User: The target is the flagellar protein FliJ: MNTRTLNMIFKLKEWEEELEKQKFAKIMSDRRKIEMYMRELEERFSSGFSSCSFFTSEELTSIYNEIQYLIAQLMETEKILQKIDEELEKQRQAYEEAFKEKKKIEQLNDKLIGKIKNEREKLEEKIAADIFTSRIRSG
The starting nanobody, numbered sequentially: EVQLVESGGGLVQAGGSLRLSCVASGIPLSILSLAWYRQPPGNERDWVATIEDDETEYADSVKGRFTVSRDNAKNTLYLQMNSLEPEDTATYYCWDRVLNIWGQGTLVTVSS

The predicted pose of the binder on its target:
Amino acid sequence: MNTRTLNMIFKLKEWEEELEKQKFAKIMSDRRKIEMYMRELEERFSSGFSSCSFFTSEELTSIYNEIQYLIAQLMETEKILQKIDEELEKQRQAYEEAFKEKKKIEQLNDKLIGKIKNEREKLEEKIAADIFTSRIRSG
Amino acid sequence: EVQLVESGGGLVQAGGSLRLSCVASGIPLSILSLAWYRQPPGNERDWVATIEDDETEYADSVKGRFTVSRDNAKNTLYLQMNSLEPEDTATYYCWDRVLNIWGQGTLVTVSS
Repeated sequence: MNTRTLNMIFKLKEWEEELEKQKFAKIMSDRRKIEMYMRELEERFSSGFSSCSFFTSEELTSIYNEIQYLIAQLMETEKILQKIDEELEKQRQAYEEAFKEKKKIEQLNDKLIGKIKNEREKLEEKIAADIFTSRIRSG
Repeated sequence: EVQLVESGGGLVQAGGSLRLSCVASGIPLSILSLAWYRQPPGNERDWVATIEDDETEYADSVKGRFTVSRDNAKNTLYLQMNSLEPEDTATYYCWDRVLNIWGQGTLVTVSS
């Protein structure tokens, strides 16, 4: 495999890694929006009912219904977060794999470039020695 | 349980308009990422339009004729379809990317 082919593969892997990174970031953004909604529900639950001294039966029914609504919403939101966390873990693994593949190709490319540089340096040293020897002989 | 229910489909003459609705239940629409798809008779589902964080995108075949919007107070996604063509005949579905859930669909038939 030549250096141009390996560099093309590296650029492809770099692009694939960036795609996976962007997918991961998008799911993190989804998670943040849902976390914010969950915090809003928790605030309504804790703040809404602590200061009332007397209730009518209609008021008690309304409070009960609001609490049940908030509990149901919190439970549903927790299920959604769990599903998103499962997807986030799958995407984290996909990003890690893309990163590892990119690094593997990078290491192979670096090895090949280093090999070529060493061979070129050895050739340049030999050419300089031959020029030096030629000048001494003729000179 | 989170559900999406489409409505507003029907028979319309070419050049006409329809507005489809997709009502979400079980969670605020504002935290979902929603799209419209359509399935012409005997064909695969095709993407139509997406709305995410008030950014909209449209398939080339509907651009300029269809408008997607949402009303968070009603927990409803809309698809306004203008200048309808017989090729727009399909079952229209709403879809949420975050949960990967689909509605049951609403049939739109455009007669020539």

Model: All structures and binding changes here are predictions, not measurements.

User: Binder L99, in CDR3, rests against target I80. Could you help me understand how L99->F affects recognition?

Model: Predicted recognition suffers badly, and no reliable pose emerges. The rigid aromatic ring may be too bulky here.

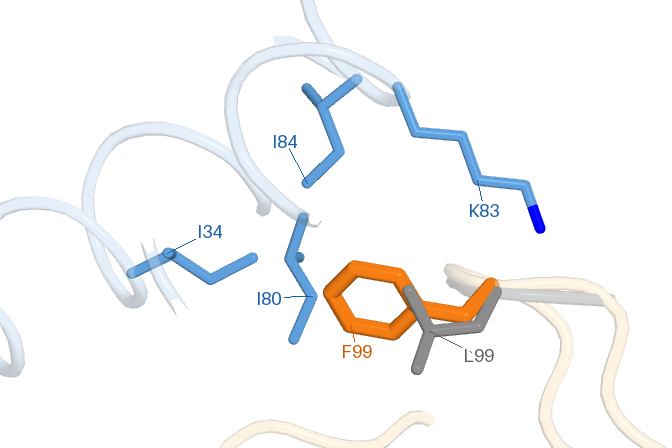
L99->F overlaid on the earlier pose near target I80 and I84, with the old side chain gray, the new orange and target residues blue. Only one of the repeated predictions is pictured each time, with dashes for its possible hydrogen bonds; a bond that most other predictions lack is treated as absent in the text.

User: Binder R97, in CDR3, forms a salt bridge with target D30 and lies against the like-charged K26. True or false: R97->Q strengthens binding.

Model: False; predicted binding gets much weaker, with no convincing pose. Losing arginine's charged tip and reach may contribute.

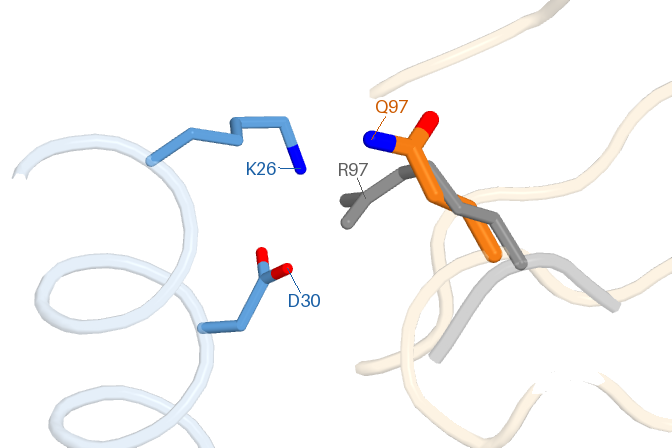
R97->Q beside target K26 and D30.

User: Binder I27, in CDR1, touches target I80. Does binding get worse or better with I27->Y?

Model: Most likely neither, as modelled. Tyrosine contacts target Y37, E76, T77 and I80 and hydrogen-bonds to T77, without evident benefit. I27 stays.

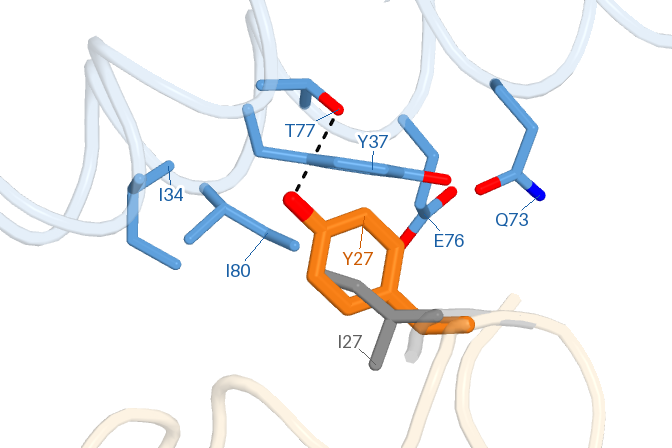
I27->Y among target Y37, E76, T77 and I80.

User: Returning to binder R97, the partner of target D30, identify the impact of R97->K on binding strength.

Model: Predicted strength decreases sharply, leaving no dependable pose. Positive charge alone seems insufficient; arginine's broad guanidinium group may fit better.

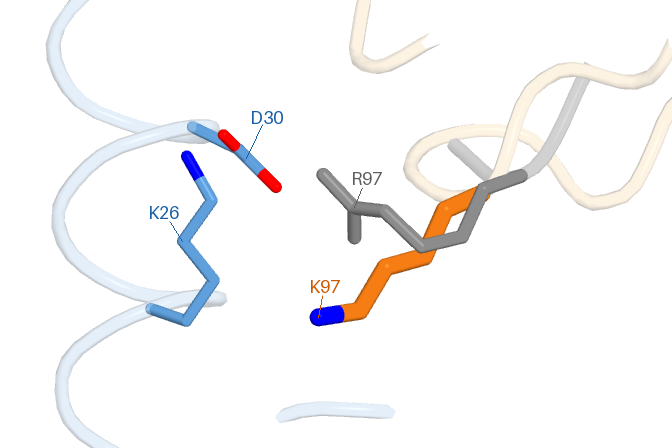
R97->K beside target K26 and D30.

User: Binder S30, in CDR1, has no stable target contact. Claim: the S30->R variant binds better than the working design. Agree or disagree?

Model: Agree, it is predicted to bind better. Arginine reaches target E40 in a salt bridge, a possible source of the gain, while binder G26 loses its backbone hydrogen bond to target Q73. The working design adopts R30.

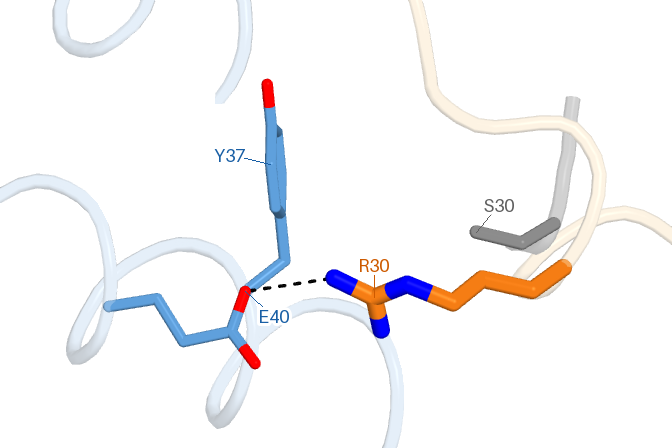
S30->R near target Y37 and E40.

User: Binder E52, in CDR2, pairs with target K26 but sits near the like-charged D30. Is binding preserved, improved or reduced following E52->Q?

Model: Reduced, in the prediction. Glutamine only grazes target S29 and K33, although binder S33 gains a hydrogen bond to target D30. An acid may suit this lysine-flanked spot better.

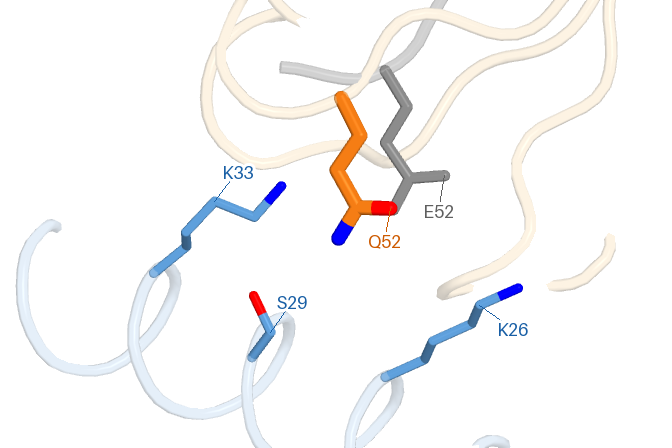
E52->Q near target K26, S29 and K33.

User: Binder I31, in CDR1, nestles against target K33, I34 and Y37. What does I31->R do to recognition?

Model: Predicted recognition suffers greatly, and no trustworthy pose remains. A long, charged side chain probably suits this largely hydrophobic patch poorly.

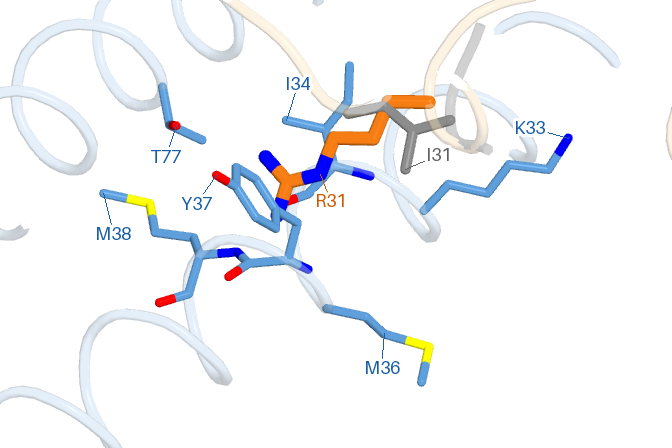
I31->R overlaid on the earlier pose near target K33, I34 and Y37.

User: Binder V98, in CDR3, leans on target D30. True or false: V98->P strengthens binding.

Model: False; predicted binding is essentially unchanged. Proline also reaches target I84, and binder S33 gains hydrogen bonds, but binder E52 loses its salt bridge to target K26. These shifts may cancel, and V98 stays.

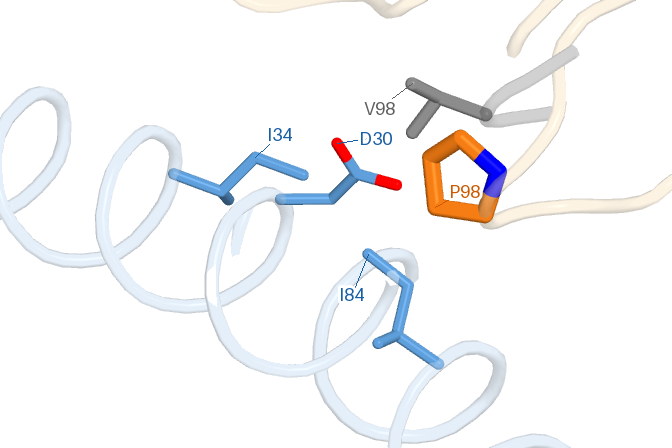
V98->P near target D30 and I84.

User: With binder I31 still against target K33, I34 and Y37, is binding worse or better with I31->L?

Model: Better, most likely, by the prediction. Leucine touches the same residues, so the contacts don't explain the gain; its different branching may fit more comfortably. L31 is carried forward.

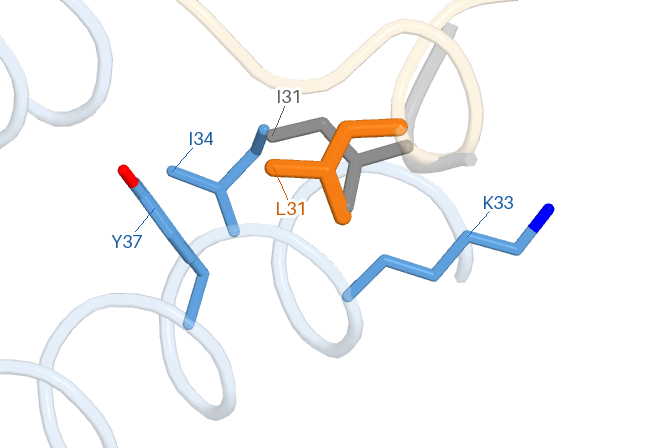
I31->L against target K33, I34 and Y37.

User: Binder R97 still engages target K26 and D30. Identify the impact of R97->Y.

Model: Computed binding strength decreases. Tyrosine lies against target K26 but lacks the D30 salt bridge, and new hydrogen bonds from binder S33 to both residues apparently don't compensate.

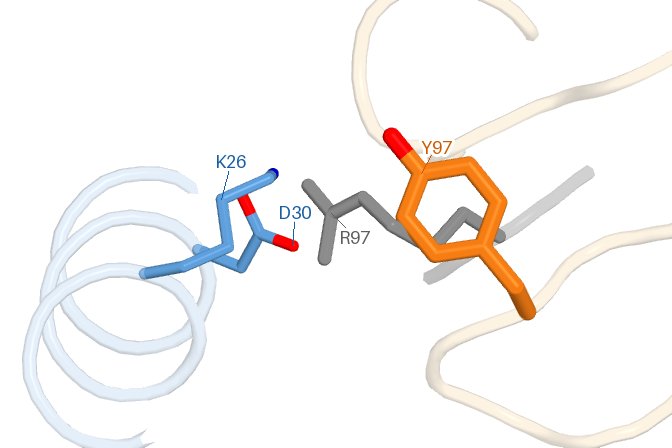
R97->Y beside target K26 and D30.

User: Binder E52 pairs with target K26, and binder V98 touches target D30. Claim: E52->A/V98->K outperforms the working design. Agree or disagree?

Model: Disagree; it is predicted to bind far worse, with no credible pose. Removing the acid or adding a long lysine could be responsible, but their effects can't be separated.

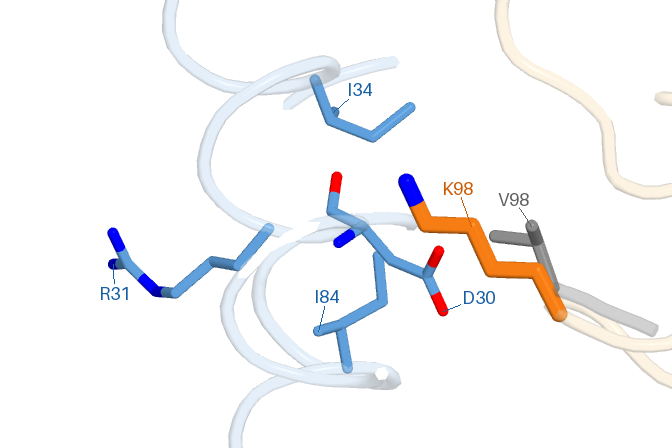
V98->K overlaid on the earlier pose near target D30, R31 and I84.

User: Binder P28, in CDR1, sits against target Y37, and binder V98 against target D30. Is binding preserved, improved or reduced following P28->I/V98->D?

Model: Greatly reduced in the prediction, which settles on no pose. Aspartate may repel target D30, and losing proline may loosen CDR1; neither mutation is isolated.

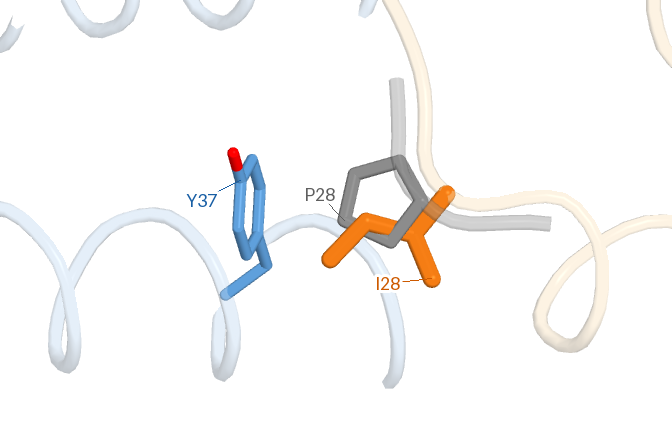
P28->I overlaid on the earlier pose beside target Y37.

User: Binder L29, in CDR1, has no lasting target contact, while binder V98 touches target D30. How does L29->I/V98->S affect recognition?

Model: Predicted recognition improves. I29 still makes no steady contact, while S98 touches target D30 and I84. Binder I27 gains target I34, binder L99 gains I84, and binder S33 hydrogen-bonds to target D30. The L31 contact with target I34 and the E52 bridge to target K26 disappear. The loops may settle differently, though neither mutation can take sole credit. Both join the working design.

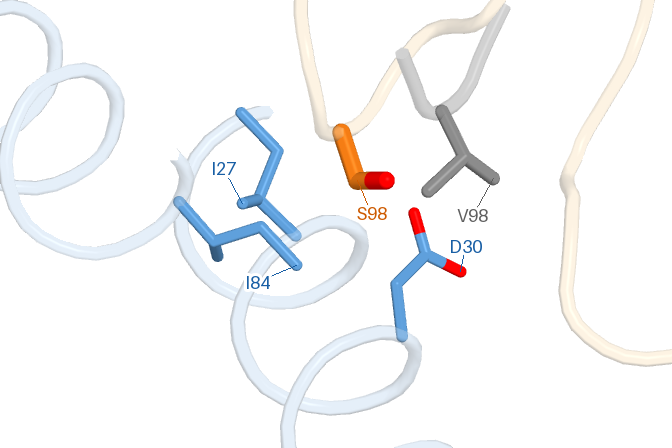
V98->S near target I27, D30 and I84.

User: Binder I27 now touches target I34 and I80, and binder L99 touches I80 and I84. True or false: I27->L/L99->K strengthens binding.

Model: False; predicted binding gets weaker. Both positions keep their contacts, and L27 adds target Y37. A charge beside the target's isoleucines may be costly, but L27 could also be responsible.

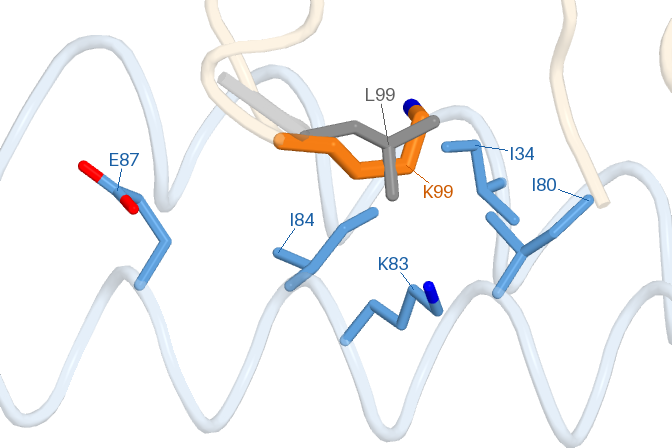
L99->K near target I80, K83 and I84.

User: Binder G26, in CDR1, skims target Q73, E76 and I80, and binder R97 pairs with target D30. Is binding worse or better with G26->N/R97->D?

Model: Worse, most likely, as computed. N26 touches target E76, and binder D97 and E52 both form salt bridges to target K26. These may not replace arginine's pairing with D30, though N26 could share the blame.

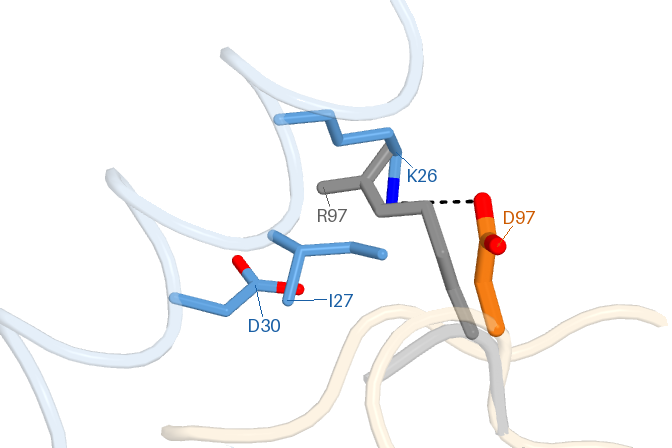
R97->D near target K26, I27 and D30.

User: In CDR3, binder S98 touches target D30 and I84, and binder N100 touches target E87. Identify the impact of S98->G/N100->S.

Model: Predicted strength is about the same. G98 hydrogen-bonds to target D30 through its backbone, S100 keeps the E87 contact, and binder R97 gains a hydrogen bond to the target K26 backbone. Small residues seem tolerated, but the working design stands.

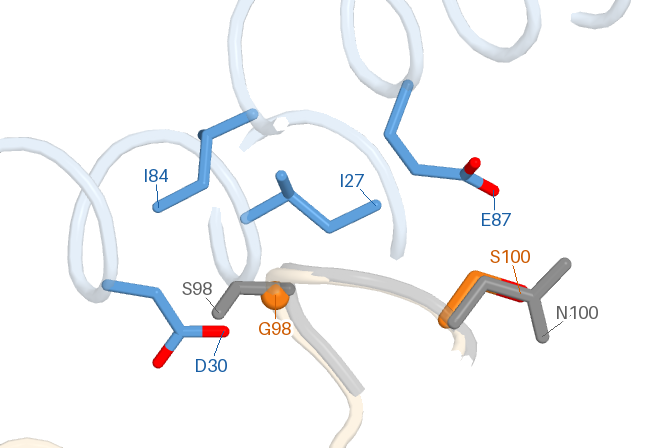
S98->G/N100->S near target D30, I84 and E87.

User: Binder R30 forms a salt bridge with target E40. Claim: R30->S binds better than the working design. Agree or disagree?

Model: Disagree; predicted binding is about equal, although serine makes no stable contact. Despite arginine's earlier gain, the bridge seems dispensable alongside the later mutations. R30 stays.

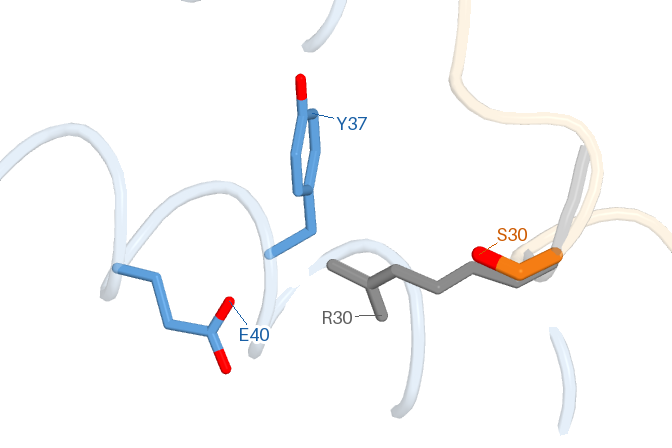
R30->S near target Y37 and E40.

User: Binder L99 rests on target I80 and I84. Is binding preserved, improved or reduced following L99->Q?

Model: Preserved, in the prediction. Glutamine touches target I80 and K83, while binder R30 loses its bridge to target E40. A neutral side chain near leucine's size may suffice. L99 stays.

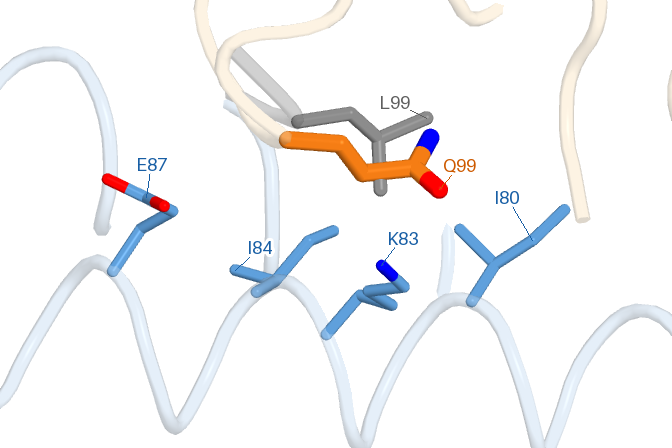
L99->Q near target I80, K83 and I84.

User: Which design is best overall?

Model: The one carrying L29->I/S30->R/I31->L/V98->S: EVQLVESGGGLVQAGGSLRLSCVASGIPIRLLSLAWYRQPPGNERDWVATIEDDETEYADSVKGRFTVSRDNAKNTLYLQMNSLEPEDTATYYCWDRSLNIWGQGTLVTVSS
It is predicted to bind far better than the starting nanobody, with moderate confidence in its interface.

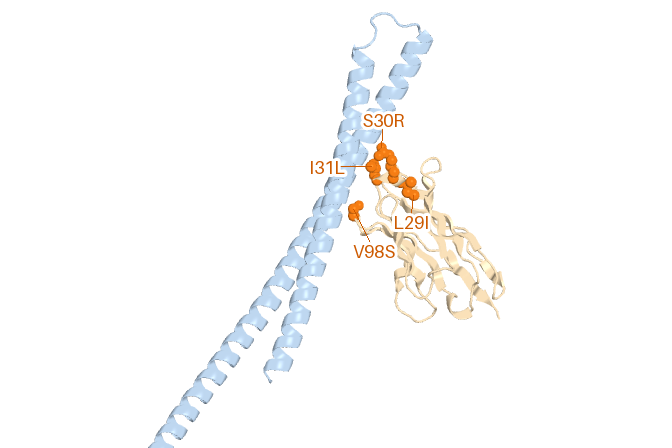
The final complex, with the target pale blue, the binder pale orange and mutated side chains as orange spheres.

User: What does this target want from a binder?

Model: The predictions favor hydrophobic packing on its helices, flanked by charge pairs. Binder I27, P28, L31 and L99 cover target I34, Y37, I80 and I84. Leucine is preferred at binder position 31, while 27 tolerates tyrosine and 99 tolerates glutamine.

At binder position 97 they favor arginine, paired with target D30; every variant replacing it fares worse, even with lysine. They also favor keeping E52, although its bridge to target K26 is absent from the final model. Binder D53 pairs with target K33 but is never varied. Compact, uncharged residues suit binder position 98, and the R30 bridge to target E40 appears optional.

The predictions argue against arginine at binder position 31 and phenylalanine at 99. Charges at 98 or 99 also look risky, though that evidence comes only from paired mutations.